Biochemist: The target is a DinB-like domain-containing protein from Chloroflexota: MVRPVETVSLSMERNWEMIDSALAGLDESAMTRQPTEQCNSIAWLLWHLSRVTDMFINTRFQGKTQAWAADGWHEKFEMAADEEDRGVGWSAAQVAQWRPPAKEVQVGYYEAMKAQTREFLATVSDEELERKIEIRNQPAPLPIGVAMGQLVWDTVAHGGQIAYLRGFFQGMGWFPR

The starting design is a 72-residue minibinder: MTRRERLRRELARARVAANAIVDRYGHNLANYELVQNAREFYQHLRAYFEDGDFDAFETLLRKFRRLLRDYQ

Co-folded model of the target and the binder:
């Protein structure tokens, strides 16, 4: 019998494989390029989806302090420990002015979020997926299993944008053969 | 002015506020959760108003105002 977490895990793993492939061989300078001043960069997209993953997996689902603060990632990014700031509401000017750390640090946070997500999905029970949680700025409580769909949607959408920008900046043929 | 009349005005203001969030933030995919949340707030407020559950309406309105304070 297929468990709900198996579907989520497959979706997340395929998305991570796509993102990993898009980032492989990507020039350091390409991380911060914006197609126009109105667009997000790959660096911003990767940070945003990592922050969203941290918020969902660690805080919304488990009630833990985010790894952003607890593991000092915010210090490596030279950013505040603000657990609410995942880039939602940023202006194009804020994106353009943002100075992310080296690609290696950006990827490191992303890798930590992959690892913590794998651990959560491997241990969460079907009963826990039915538990309703309150999410800041949402009107009604919802089951964790439903909120996992919000996480999947967000990371897949932004992962697709990263993959698109990789091709736009550095050409086709980045997919593994 | 009756409670119902006052809350009808609040519901109209909430619709305008939710639409303003959509207009301001709906062009960046990172904001999609925010945009959807604002729209859902309005839909729930409307449902409570139509059901006459004005205590639930006012409780939810305070939550929506918190969102607006952050993003307006």
């Amino acid at each position: 019998m297929v468990r709900p977490v198996e579907t989520v895990s497959l979706s997340m793993e395929r998305n991570w494989e796509m993102i990993d492939s898009a980032l492989a061989g990507l020039d350091e300078s390409a991380m911060t390029r914006q197609p126009t001043e109105q667009c997000n960069s790959i660096a911003w997209l990767l940070w945003h989806l990592s922050r969203v993953t941290d918020m969902f997996i660690n805080t919304r689902f488990q009630g833990k302090t985010q790894a952003w603060a607890a593991d000092g990632w915010h210090e490596k990014f030279e950013m505040a420990a603000d657990e609410e700031d995942r880039g939602v509401g940023w202006s194009a000017a804020q994106v353009a002015q943002w100075r992310p750390p080296a690609k290696e640090v950006q990827v490191g946070y992303y890798e930590a979020m992959k690892a913590q997500t794998r651990e959560f999905l491997a241990t969460v029970s079907d009963e826990e997926l039915e538990r309703k949680i309150e999410i800041r700025n949402q009107p009604a409580p919802l089951p964790i299993g439903v909120a996992m769909g919000q996480l999947v949607w967000d990371t897949v959408a932004h992962g697709g944008q990263i993959a698109y920008l990789r091709g736009f900046f550095q050409g086709m043929g980045w997919f593994p053969r | 002015m009756t409670r119902r009349e006052r809350l009808r005005r609040e519901l109209a203001r909430a619709r305008v506020a939710a639409n303003a969030i959509v207009d301001r933030y709906g062009h960046n995919l990172a904001n999609y959760e925010l945009v959807q949340n604002a729209r859902e707030f309005y839909q729930h407020l409307r449902a409570y108003f139509e059901d006459g559950d004005f205590d639930a309406f006012e409780t939810l309105l305070r939550k929506f105002r918190r969102l607006l304070r952050d993003y307006q």

How does it sit?

Structural biologist: All structures and binding outcomes here are computed predictions, not measurements. The loop after the binder's first helix meets the target's W44, H48, W153 and H158. Helices 2 and 3 lie against the target loop from E134 to P139, and the binder's E33 forms salt bridges with the target's R60 and R86.

Biochemist: The binder's loop residue N31 hydrogen-bonds to the backbone of the target's G89. What does N31W do?

Structural biologist: It is expected to give a weaker binder. Tryptophan lies against the target's V88, G89 and W90, but the hydrogen bond goes, as do contacts made by the binder's N28, L29 and A30. The bulky ring probably unsettles the loop.

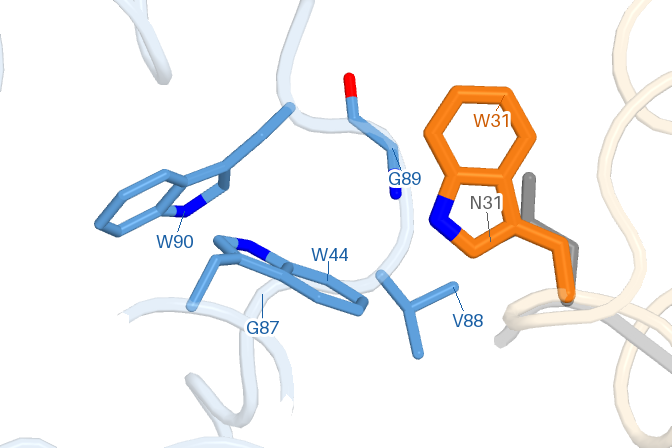
N31W beside the target's V88, G89 and W90, with the old side chain gray, the new one orange and target residues blue. Each close-up shows one of several predicted models, with close polar atoms joined by dashes; the text follows the consensus of the predictions, so the two can differ.

Biochemist: On helix 3, D70 forms a salt bridge with the target's R136. What about D70Q?

Structural biologist: Expected binding is about the same. Glutamine hydrogen-bonds to the target's N137 instead, perhaps offsetting the lost charge pair.

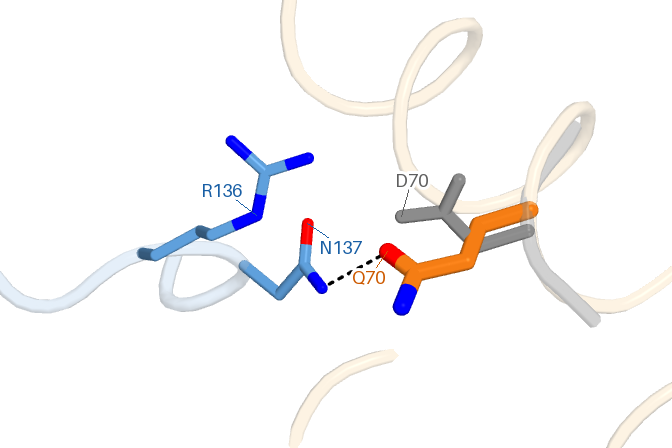
D70Q with the target's R136 and N137.

Biochemist: N37, on helix 2, touches the target's N137 and Q138 and bonds to the N137 backbone. And N37K?

Structural biologist: A much weaker binder is expected. The lysine cannot be placed with confidence, so any explanation is tentative, but a long, positive side chain may fit poorly near the target's R60 and R86.

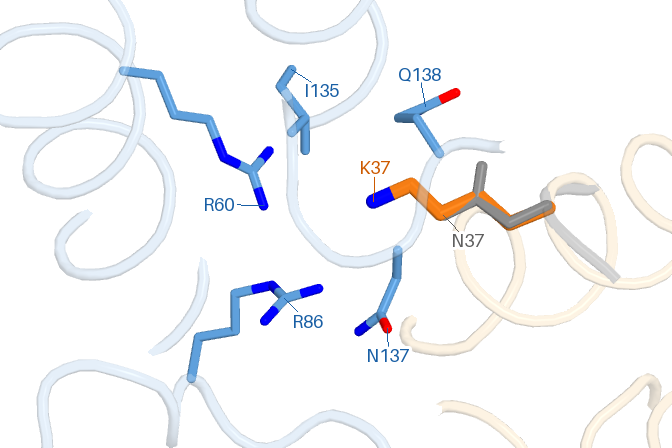
N37K with the target's R60, R86, N137 and Q138.

Biochemist: One turn along, F41 rests on the target's N137, Q138 and P139. How does F41M fare?

Structural biologist: It is expected to be a weaker binder. Methionine reaches the same residues, so the contacts alone don't explain it. A flat, rigid ring may cover this loop better than a flexible chain. The starting design remains the running best.

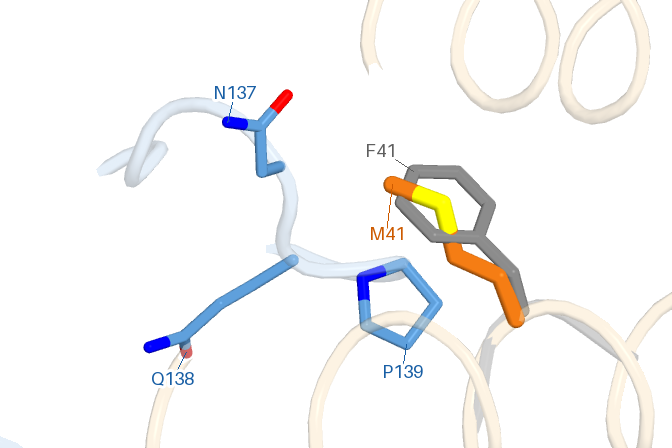
F41M with the target's N137, Q138 and P139.

Biochemist: Its neighbor E40 leans on the target's P139. What happens with E40G?

Structural biologist: This design is expected to be a stronger binder and becomes the running best, so later designs carry G40. Glycine hardly reaches P139, and the binder's L29 loses the target's A157, so the contacts don't account for the gain. Possibly a charged side chain was a poor neighbor for proline.

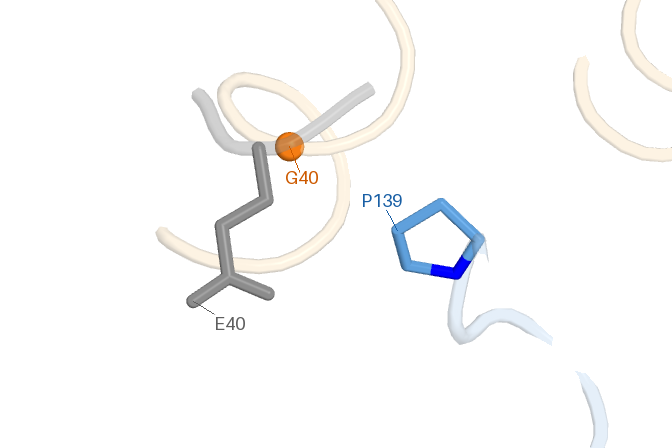
E40G beside the target's P139.

Biochemist: L67, on helix 3, sits against the target's N137. What of L67Q?

Structural biologist: We expect a weaker binder. Glutamine still touches N137 and adds a hydrogen bond to the target's R136 backbone, while the binder's E33 loses its bond to the target's Q138. Nonpolar packing seems worth more here than an extra polar contact.

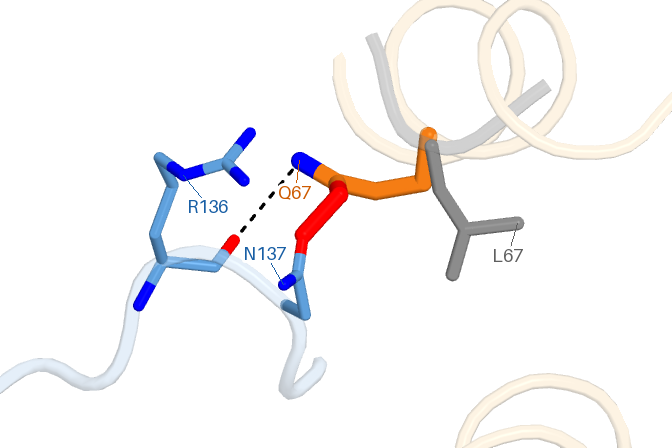
L67Q with the target's R136 and N137.

Biochemist: On the same helix, L60 touches the target's P139, while K63 pairs with E134 and bonds to the Q138 backbone. What about L60W/K63W?

Structural biologist: Together they are expected to make a far weaker binder. W60 keeps P139, but W63 finds no stable partner, and the binder's H44 comes away from P139. Lost polar bonds or crowding could be responsible, and the two edits can't be separated.

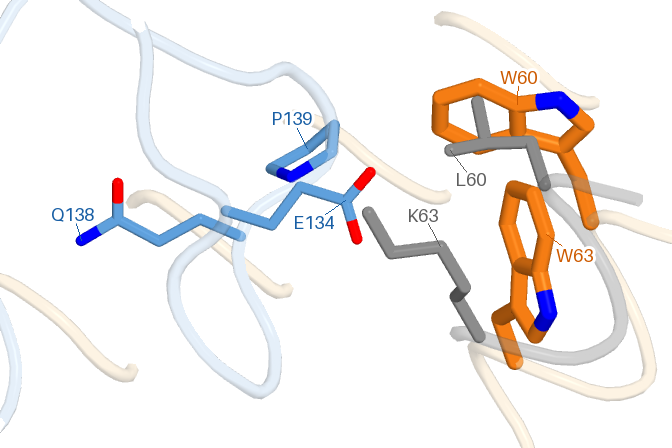
L60W/K63W with the target's E134, Q138 and P139.

Biochemist: N28Y/N37S changes a loop residue that hydrogen-bonds to the target's N40, plus the asparagine lying on N137 and Q138. What is predicted?

Structural biologist: A binder about as strong as the running best, which stays. Y28 bonds to the target's Q38 backbone instead. S37 keeps the N137 backbone bond without the packing, and the binder's K63 gains contacts with the target's I135 and R136. Gains and losses may cancel.

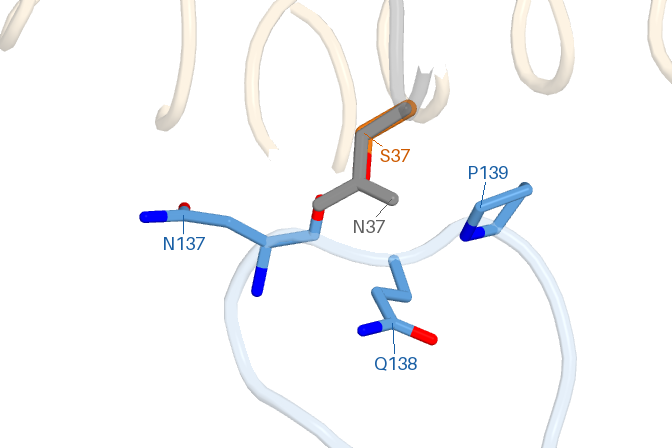
The N37S edit with the target's N137, Q138 and P139.

Biochemist: The binder's A30 nestles against the target's W44 and H48, its backbone bonded to H158. What if it changes along with F41, the ring on N137 to P139, in A30Q/F41I?

Structural biologist: That design is expected to be a much weaker binder. Q30 keeps W44 and bonds to the target's N40 and W90 backbone, but loses H48 and H158. I41 loses Q138, and the binder's N28 lets go of N40. Glutamine may be too large for alanine's niche, though either edit could be responsible.

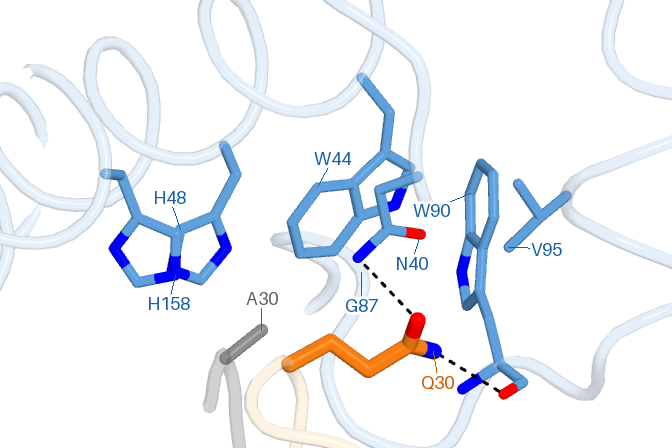
The A30Q edit with the target's N40, W44, H48, W90 and H158.

Biochemist: With G40 now in place, how does F41M go, again replacing the ring on that loop?

Structural biologist: Here the expectation is a far weaker binder than the running best. Methionine touches only the target's N137. Perhaps the ring matters more once the neighboring side chain is gone.

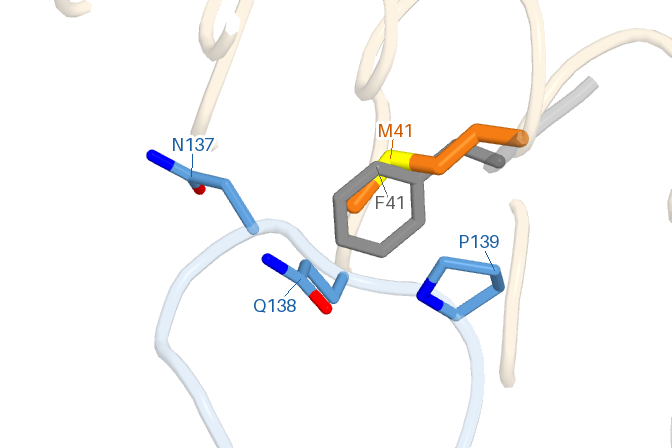
F41M in the G40 design, with the target's N137, Q138 and P139.

Biochemist: And F41L, putting leucine on the same stretch?

Structural biologist: It is expected to be a weaker binder. Leucine touches the target's N137 and P139 but misses Q138. The binder's N37 loses its backbone bond and A30 loses the target's H48, although L29 regains A157. Being hydrophobic is apparently not enough to replace the ring.

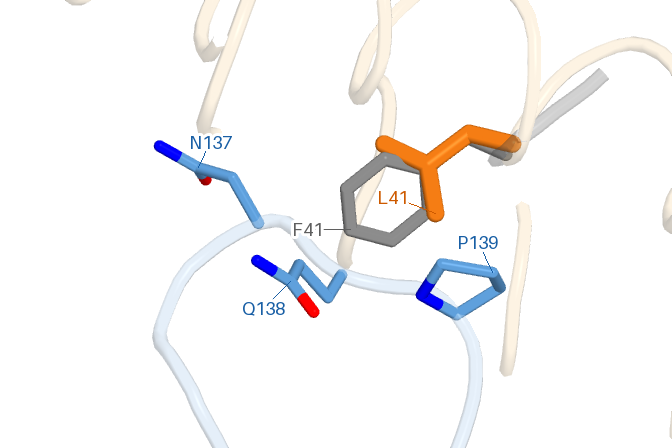
F41L with the target's N137, Q138 and P139.

Biochemist: On helix 3, L67 meets the target's N137 and Y71 meets V88. What does L67F/Y71F do?

Structural biologist: Expected binding hardly changes, so neither edit is kept. F67 stays on N137, while F71 only grazes V88 and N137. This fits a preference for a nonpolar side chain at 67, with some freedom in size.

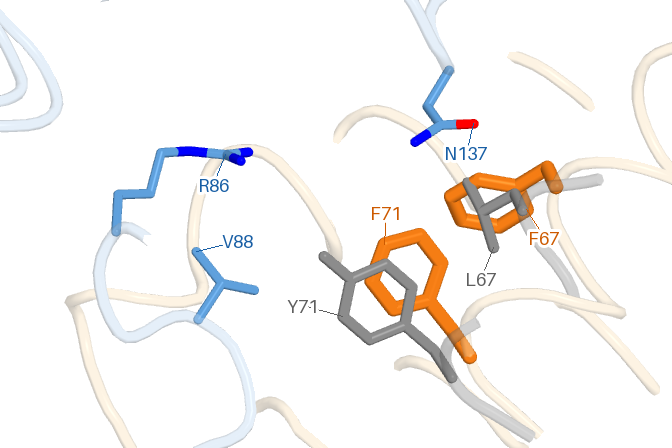
L67F/Y71F with the target's R86, V88 and N137.

Biochemist: Y25, on helix 1, touches the target's G89, and Y32, on helix 2, touches W153. What about Y25H/Y32G?

Structural biologist: It should be neither a stronger nor a weaker binder, by prediction, and the running best stands. Both new residues only brush their partners, which suggests the tyrosine contacts contribute little.

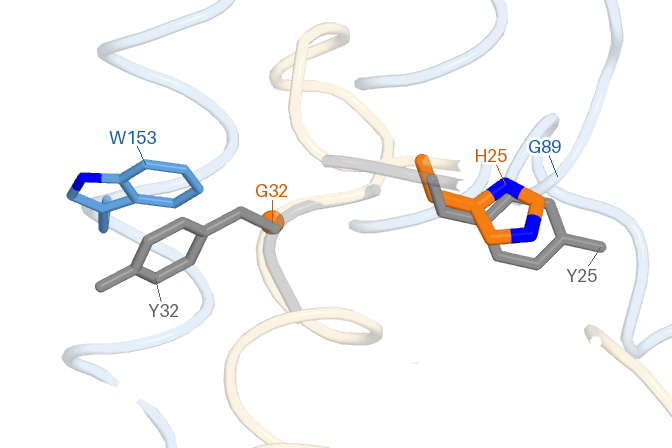
Y25H/Y32G with the target's G89 and W153.

Biochemist: N37S/H44Y alters the asparagine on the target's N137 and Q138, and a helix 2 histidine now touching P139 and A140. How does it compare?

Structural biologist: A stronger binder is expected, and it becomes the running best with both edits. S37 retains the N137 backbone bond, and Y44 covers P139 and A140. The larger ring may stack better on proline, but neither edit appears alone, so the credit is shared. The binder's E33 loses its bond to the target's Q138, which therefore looks dispensable.

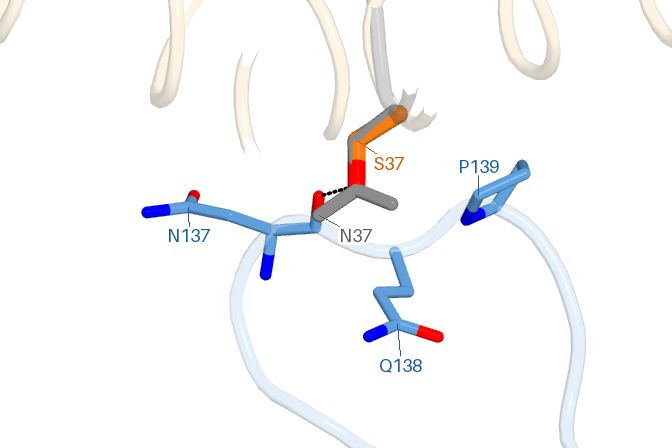
The N37S edit in this design, with the target's N137, Q138 and P139.

Biochemist: Back in the binder's loop, L29 lies against the target's W153. What does L29P do?

Structural biologist: It is expected to yield a weaker binder. Proline only skims the target's W153, H158 and Q161. It probably gives up useful hydrophobic packing, and may also constrain the loop.

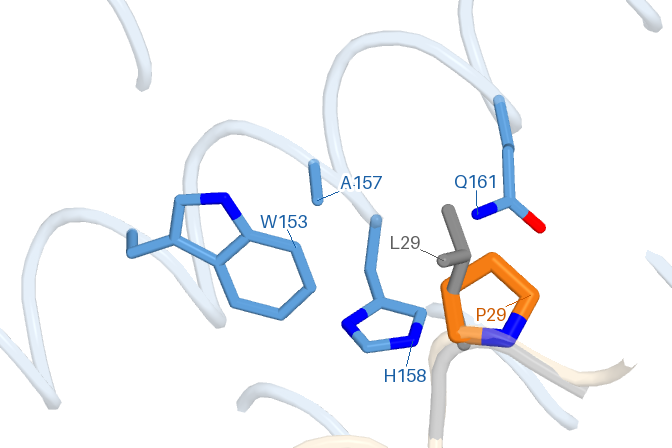
L29P with the target's W153, H158 and Q161.

Biochemist: Which design is best overall?

Structural biologist: The one carrying N37S/E40G/H44Y. It has a confidently predicted interface and is expected to be a much stronger binder than the start: MTRRERLRRELARARVAANAIVDRYGHNLANYELVQSARGFYQYLRAYFEDGDFDAFETLLRKFRRLLRDYQ

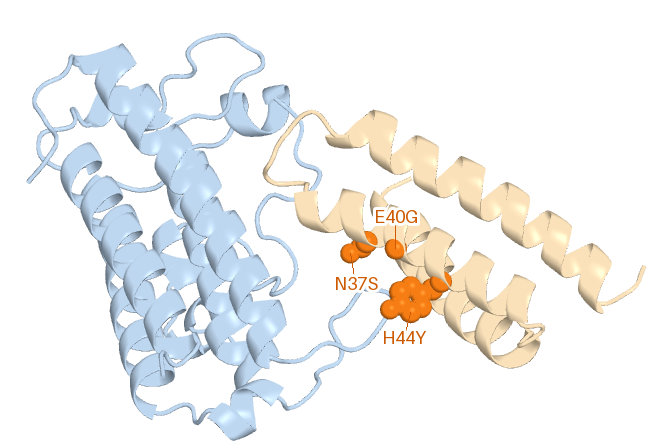
The final complex, with the target pale blue, the binder pale orange and the side chains that differ from the start as orange spheres.

Biochemist: So what does this target want from a binder?

Structural biologist: The predictions favor close cover of the target's N137 to A140: phenylalanine at binder position 41, a nonpolar residue at 67, and glycine over glutamate at 40. They also favor serine at 37, bonded to the N137 backbone, together with tyrosine at 44. In the binder's loop, they favor L29 on the target's W153 and N31 bonded to G89. A30 and K63 look worth keeping, though each changed only in a pair, and the salt bridges of E33 persist but are untested. Positions 25, 28, 32, 70 and 71 seem more tolerant. The predictions disfavor lysine at 37, nonaromatic replacements at 41, glutamine at 67, proline at 29, and tryptophan at 31 or at 60 and 63 together.